# Reading a Mixed Surface: A Nanobody Against Ribosome-Binding Factor A

The target was ribosome-binding factor A from Leptospira, possibly only one domain of it, a protein that assists maturation of the small ribosomal subunit. The binder was a nanobody, a single antibody domain that reaches its target mainly through three loops, CDR1 to CDR3. Every structure and every binding outcome described here was computed; none was measured.

Target: MNPIRRRKIEAEAVRTVAMMILSGKVKDPRVHMVSVHRAEISEDGKNMKVFVTAICTDKKKIKVLSGLNSASGLFQATLSGKLGLRITPRMHFLWDEEYIQSLDESLRLTRKPTNTD

Starting design: QVQLVESGGGLVQAGDSLTLSCAASGRTSSILAFGWFRQHPGKEREFVASISRIGGNTYYADSVKGRFTISRDDVKNMVYLQMNSLKPEDTAVYYCAAGVLLRRGGYWSVLYYWGQGTQVTVSS

Modelled complex:
């Protein structure tokens, strides 16, 4: 897949997933106000990783990912319809641990206390 | 890029109503949706309500359905949370949030920005 087409698909995937969540098209209550950081489509176009975060406990992190993965068919169909894809990539939702790590370091540098340990 | 400032919190009695406001400033055209979250003493933040900028679709946590209403004013870049039939269990710090579309490290991302919070205390 050429790099321009890859970037176009990945950008549209981020936008599509985020907008469907933010506009209430995903009815699962576990899937609310989720930040969508990036998408990575495979070279053959059959698979896509979608990296997300939300402010939640580690316990709720698992529930959020389960909700997103359960809704993956809805996201996939919408994306393929928008882009006219011949092969609909399967979406796999993953937590963006690098983003959370970076945010925690910024908060420590500002010396703000947190209510959770 | 986007700053959020909550107001309208305070001390009220059970059964009272209260309206929270959230003023958005900065690159507000990049906002896709607003939300309200709350944090009870000693607990994690929990979702309360959200509203999309385009379409005006709303969603509510089960614990507030029928009592709370989220709304927005696009001209003023304001988001409101109308809270009716308040209960002591609604006592929390309430946070405004916005989902913002931005370009980050060569990727398009949707990130949430948060206000500083406003205290709501409901006495019995």
């Amino acid at each position: 897949m050429n790099p321009i087409r890859r970037r176009k698909i990945e950008a549209e995937a981020v936008r599509t997933v985020a907008m469907m969540i933010l506009s209430g098209k995903v009815k699962d209550p576990r899937v609310h106000m989720v930040s969508v950081h990036r998408a990575e489509i495979s070279e053959d176009g059959k698979n896509m990783k979608v990296f997300v975060t939300a402010i939640c406990t580690d316990k709720k992190k698992i529930k959020v990912l389960s909700g997103l993965n359960s809704a993956s068919g809805l996201f996939q169909a919408t994306l393929s319809g928008k882009l006219g894809l011949r092969i609909t990539p399967r979406m796999h939702f993953l937590w963006d641990e690098e983003y959370i790590q970076s945010l925690d370091e910024s908060l420590r540098l500002t010396r703000k206390p947190t209510n959770t340990d | 890029q986007v700053q959020l400032v909550e107001s309208g919190g305070g001390l009220v009695q059970a059964g009272d109503s209260l309206t929270l406001s959230c003023a958005a400033s900065g690159r507000t055209s990049s906002i896709l949706a607003f939300g309200w979250f709350r944090q009870h003493p000693g607990k994690e933040r929990e979702f309360v309500a959200s509203i999309s900028r385009i379409g005006g679709n709303t969603y509510y946590a089960d614990s507030v359905k029928g009592r709370f209403t989220i709304s927005r004013d696009d001209v003023k870049n304001m988001v409101y949370l109308q809270m009716n039939s308040l209960k002591p269990e609604d006592t929390a710090v309430y946070y405004c949030a916005a989902g913002v579309l931005l370009r980050r490290g060569g990727y398009w991302s949707v990130l949430y920005y948060w206000g500083q919070g406003t205290q709501v205390t409901v006495s019995s």

Residues are numbered sequentially along each chain as shown.

The site posed a mixed chemical problem. One target helix offered small and greasy side chains (A11, V14, A18, M19, L22). Beside it ran a strand, S35 to R38, whose backbone could accept or donate hydrogen bonds. Around these lay the loop residues H32 and M33 and several positive charges, among them R7 and R38. A binder had to cover the greasy part, satisfy the polar backbone and avoid crowding either.

In the starting model, the binder's CDR3 did much of this work. W108 lay against A11, V110 paired backbone to backbone with V36, and the side chain of S109 hydrogen-bonded to the backbone of H37. In CDR1, L32 and A33 met L22; in CDR2, N57 bonded to the backbone of S23. The binder's R103 sat near the target's R7, a pairing of like charges.

## 1. S to V at position 109

This substitution, in CDR3, replaced a small polar side chain with a small greasy one. It was expected to weaken the complex with the target, and the running best stayed as it was. S109 had hydrogen-bonded to the backbone of H37 and touched that residue. Valine cannot make a side-chain hydrogen bond, which probably counted against it, although the model did not place V109 with confidence.

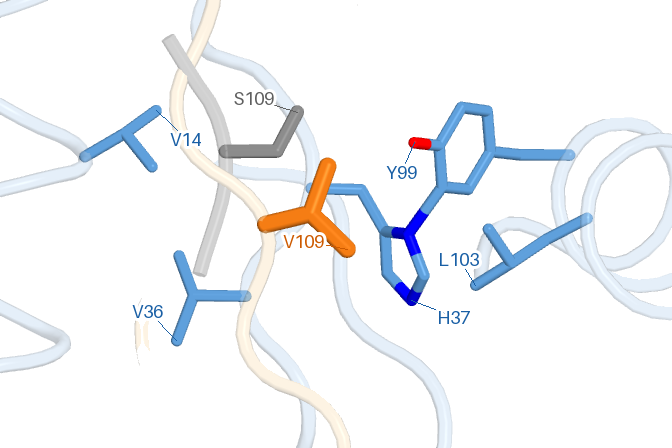
S109V on the binder, with the old side chain in gray, the new one in orange and target residues V14, V36, H37, Y99 and L103 in blue. These views use one predicted model apiece and draw its polar contacts as dashes; the text follows the consensus of the predictions, so the two can differ.

## 2. G to D at position 106, with L to Y at position 111

Both substitutions fell in CDR3. Together they made a candidate that was probably a worse binder, by prediction, and it was set aside. G106 had made no steady contact with the target, while L111 had rested against H37. Neither new side chain settled into a position the model could trust, so the contacts do not explain the result, nor can it be assigned to one substitution.

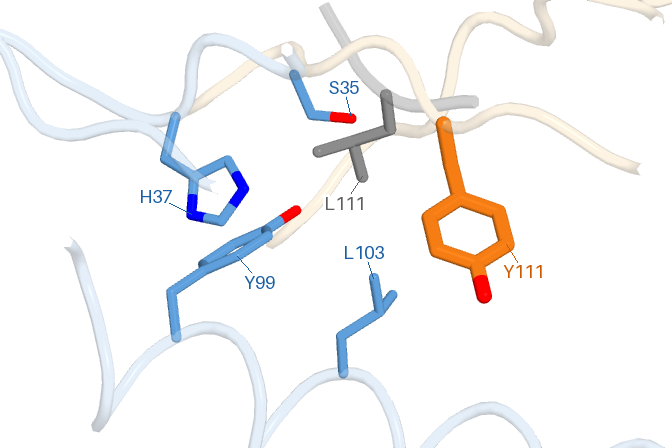
L111Y on the binder, drawn with target residues S35, H37, Y99 and L103.

## 3. W to V at position 108

Here the largest side chain in CDR3 gave way to a compact one. The substitution greatly enhanced predicted affinity for the target, and the candidate became the running best. Both W108 and V108 touched A11, so the greasy contact survived the loss of the large ring. The binder also shifted: A33 gained M19, and F47 gained S23 and G24, while L32 lost L22 and Y59 lost H32. A likely reason is size, a smaller side chain being easier to accommodate beside the helix.

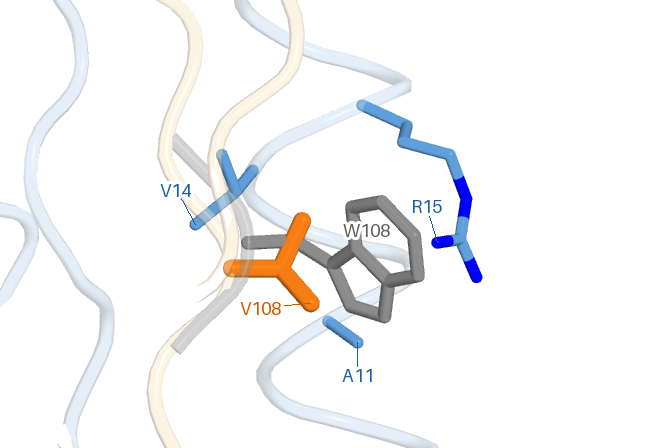
W108V on the binder, drawn with target residues A11, V14 and R15.

## 4. R to W at position 53, with V to F at position 108

One substitution lay in CDR2, the other at the CDR3 position just described. Carrying both, the binder was predicted to bind far worse than the running best, which was retained. R53 had made no steady contact; V108 had packed against A11. Neither aromatic replacement was placed with confidence. Restoring bulk at position 108 may have hurt, but W53 arrived with it, and the two effects cannot be separated.

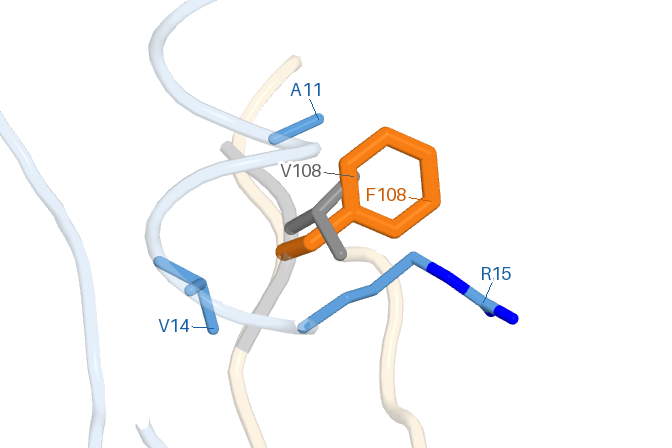
V108F on the binder, drawn with target residues A11, V14 and R15.

## 5. S to V at position 109, with V108 in place

The first substitution was now made again in the improved background. The computed verdict was detrimental, and the running best did not change. This time the model gave a clearer view. V109 still touched H37, but the hydrogen bond from S109 to that residue's backbone was gone. The inference is that greasy contact alone did not repay the lost polar one.

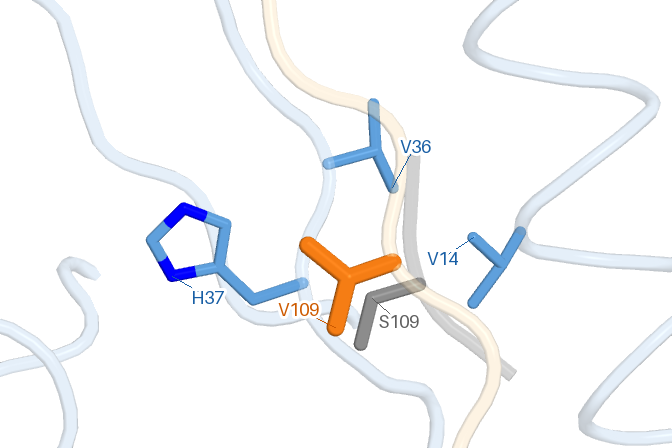
S109V on the binder carrying V108, drawn with target residues V14, V36 and H37.

## 6. G to L at position 99

Position 99 lies early in CDR3, where glycine offers no side chain beyond a hydrogen. With leucine there, recognition of the target was predicted to improve, and this candidate became the running best. G99 had made no steady contact; L99 packed against A18 and L22. The binder shifted again, with L111 gaining H37 and Y99, and W114 gaining I55. There were costs: F47 lost S23 and G24, and the side chain of Y112 lost a hydrogen bond to the backbone of A18. The new greasy contact with the helix probably outweighed them.

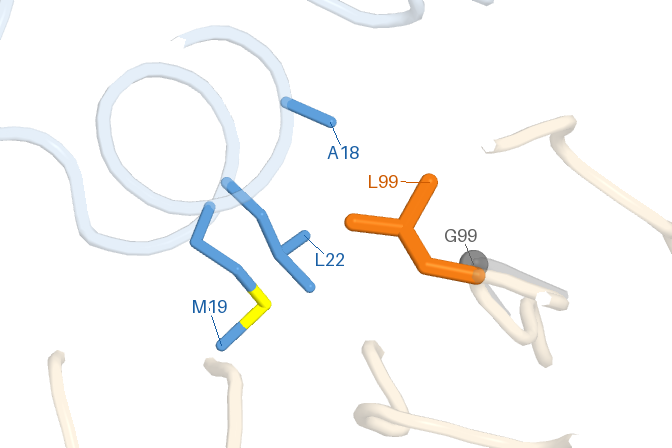
G99L on the binder, drawn with target residues A18, M19 and L22.

## 7. L to Y at position 32, with L to Y at position 99

Two leucines, one in CDR1 and one in CDR3, became tyrosines. The pair was expected to weaken the complex with the target severely, and the running best was kept. Yet the listed partners did not change: residue 32 still met M19, and residue 99 still met A18 and L22. The binder did shift, but these contacts do not show why the loss was so large. Nor do they show which tyrosine was responsible.

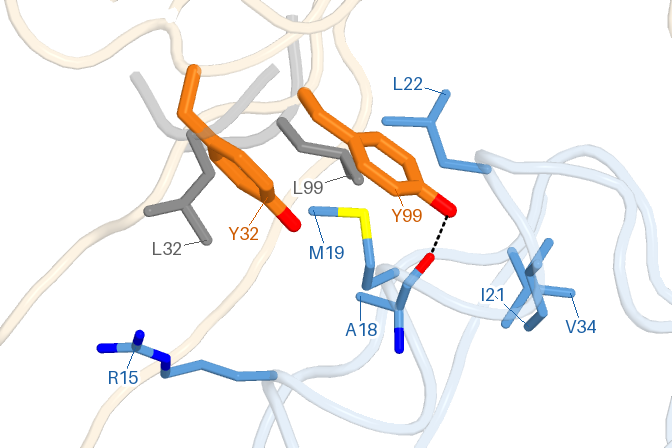
L32Y and L99Y on the binder, drawn with target residues R15, A18, M19, I21, L22 and V34.

## 8. L to W at position 32, with L to Y at position 111

Again an aromatic entered CDR1, this time alongside one in CDR3. The candidate was probably a far worse binder, by prediction, and was not carried forward. W32 kept M19 and added R15. Y111 kept S35 and H37 but lost the target's Y99, which L111 had touched. As the binder shifted, F47 regained S23 and G24, but F37 lost M33 and W114 lost I55. Added bulk may have disturbed the fit, though the two substitutions cannot be judged apart.

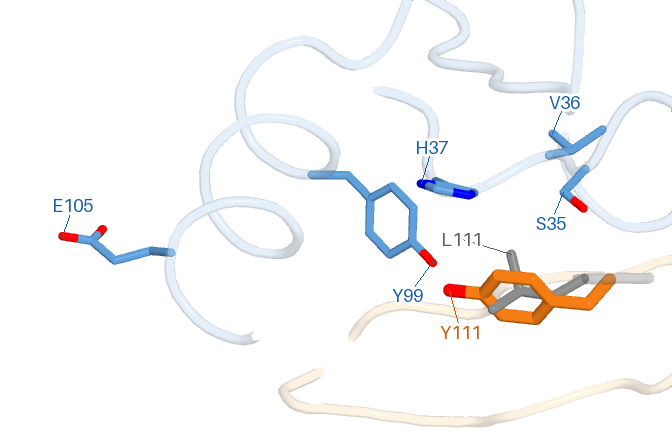
L111Y on the binder, drawn with target residues S35, V36, H37, Y99 and E105.

## 9. Y to M at position 59

This CDR2 substitution exchanged an aromatic ring for a flexible, greasy chain. It sharply reduced predicted affinity for the target, leaving the running best in place. Y59 had packed against S23, whereas M59 made only marginal contact with H32. Elsewhere, L111 lost its contact with the target's Y99. The simplest inference is that methionine did not replace the contact that tyrosine had supplied.

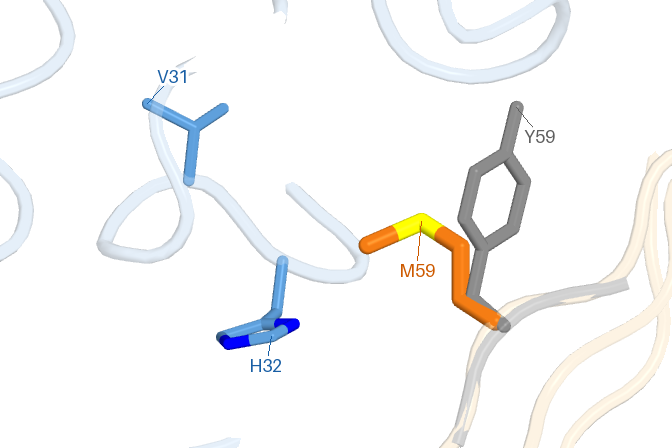
Y59M on the binder, with the old binder laid onto the new pose and target residues V31 and H32 drawn.

## 10. Y to L at position 59

The same position received a shorter, branched greasy side chain. Carrying L59, the binder was predicted to bind worse than the running best, and Y59 was retained. L59 did keep the contact with S23. Losing the aromatic ring and its polar hydroxyl may have mattered, but the contacts themselves do not account for the decline.

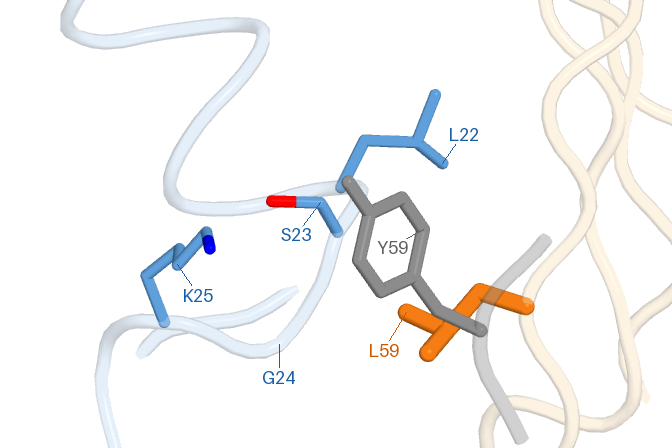
Y59L on the binder, drawn with target residues L22, S23, G24 and K25.

## 11. N to Y at position 57, with Y to M at position 59

Both CDR2 substitutions were made together, so a tyrosine appeared at one position as another left its neighbor. The computed verdict was beneficial, and the candidate became the running best. N57 had by then lost steady contact with the target; Y57 packed against S23 and G24. Y59 had covered S23, and M59 now packed against H32. Since M59 without Y57 had been predicted far worse, the gain probably depended on Y57 taking over at S23. Y57 was not tried without M59, so the credit belongs to the pair.

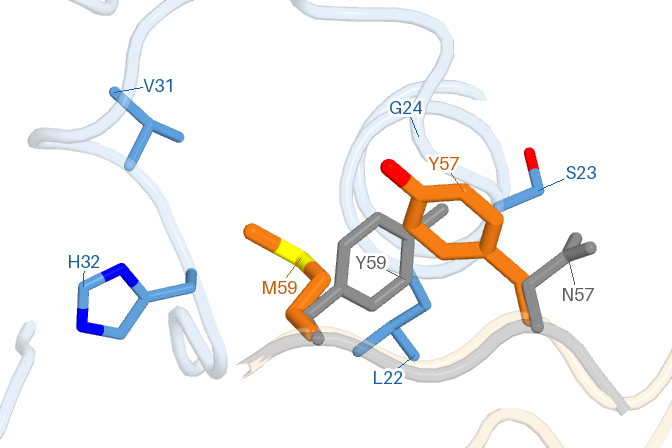
N57Y and Y59M on the binder, with the old binder laid onto the new pose and target residues L22, S23, G24, V31 and H32 drawn.

## 12. A to Y at position 33, with Y to R at position 112

A small CDR1 residue became large, and an aromatic CDR3 residue became positively charged. With both changes, recognition of the target was expected to deteriorate badly, and the running best stood. A33 had packed against L22. Y112 had touched M33, S35, A54 and I55, and its side chain had hydrogen-bonded to the backbone of M33. Neither replacement was placed with confidence. Arginine's charge seems ill suited to greasy neighbors such as M33 and I55, but Y33 may have contributed equally.

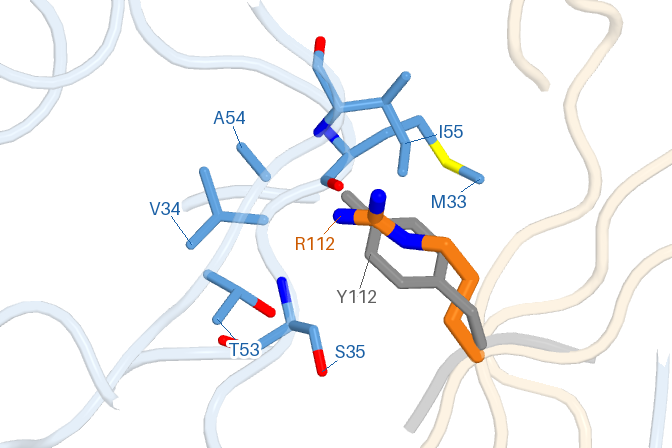
Y112R on the binder, with the variant laid onto the earlier design's pose and target residues M33, V34, S35, T53, A54 and I55 drawn.

## 13. A to W at position 33

Position 33 was now changed by itself, to the largest side chain available. The substitution was expected to weaken the complex with the target greatly, and A33 was kept. The alanine had packed against L22; the model found no reliable placement for W33. Size is the likely difficulty, tryptophan being far larger than the alanine it replaced.

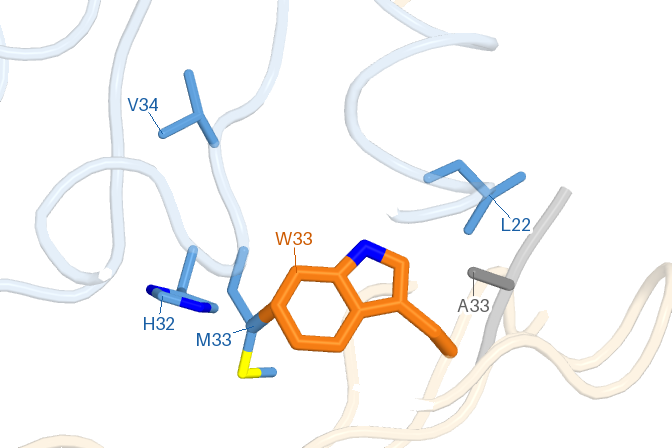
A33W on the binder, drawn with target residues L22, H32, M33 and V34.

## 14. Y to P at position 107, with L to M at position 111

Both substitutions lay in CDR3. The result was probably a much worse binder, by prediction, and the running best was unchanged. Y107 had packed against R7, and P107 made no steady contact. M111 kept both partners of L111, H37 and the target's Y99. Other losses followed: V108 lost V14, S109 lost its hydrogen bond to the backbone of H37, and Y112 lost I55. Proline's rigidity may have disturbed the loop, but the pair does not isolate its effect.

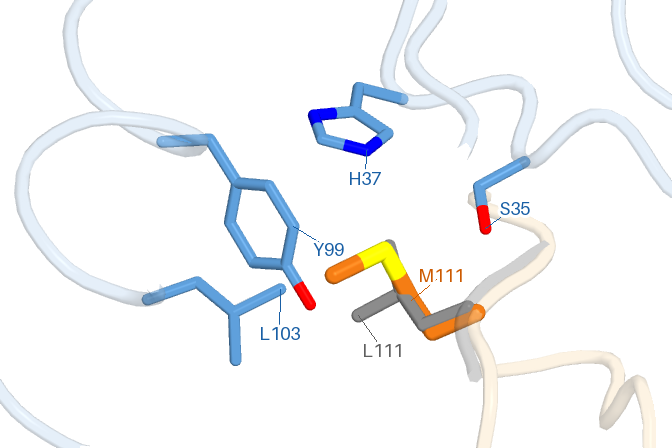
L111M on the binder, drawn with target residues S35, H37, Y99 and L103.

## 15. L to G at position 111

This substitution removed the side chain of L111 altogether. It sharply reduced predicted affinity for the target, so L111 remained. The leucine had packed against H37 and the target's Y99; G111 had only a slight contact with S35. The binder shifted and L99 gained V34, but that did not offset the change. Loss of greasy contact is the plain inference.

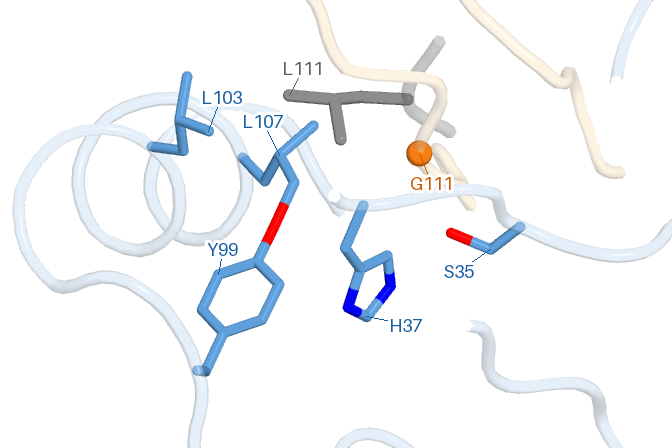
L111G on the binder, drawn with target residues S35, H37, Y99, L103 and L107.

## The overall best

The best design was the candidate from section 11, carrying Y57, M59, L99 and V108. It was predicted to bind far better than the starting design, with an interface modelled confidently.

Final design: QVQLVESGGGLVQAGDSLTLSCAASGRTSSILAFGWFRQHPGKEREFVASISRIGGYTMYADSVKGRFTISRDDVKNMVYLQMNSLKPEDTAVYYCAALVLLRRGGYVSVLYYWGQGTQVTVSS

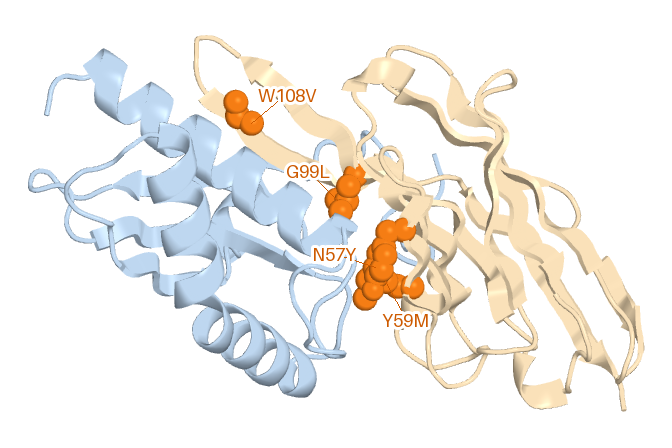
The whole final complex, with the target in pale blue, the binder in pale orange and the side chains that differ from the start as orange spheres.

## What this target wants from a binder

Against the helix, the predictions favor compact, greasy side chains: V108 over tryptophan, beside A11 and V14, and L99 over glycine, near L22, M33 and S35. Alanine suits position 33, where tryptophan alone was predicted far worse. L32 also belongs to this greasy surface, though its aromatic replacements were only tried alongside other changes.

Along the strand, the predictions favor a small polar residue at 109. S109 hydrogen-bonds to the backbone of H37, and valine fared worse in two backgrounds. Next to it, V110 pairs through its backbone with V36 and S35. Leucine suits position 111, against H37 and Y99; glycine alone was far worse, while tyrosine and methionine failed only in company.

At the S23 and H32 edge, Y57 and M59 are favored as a pair. Methionine or leucine at 59 without Y57 was predicted worse. Y107, against R7, and Y112, among M33, S35, A54 and I55, appear worth keeping, but each was changed only with a partner.

The framework residues F37, R45, F47 and W114 complete the modelled contact and were never varied. What the predictions advise against is bulk at position 33, loss of the polar group at 109, and loss of the greasy side chain at 111. Large aromatics at 108 also look unpromising, with the doubt that phenylalanine was never tested there alone.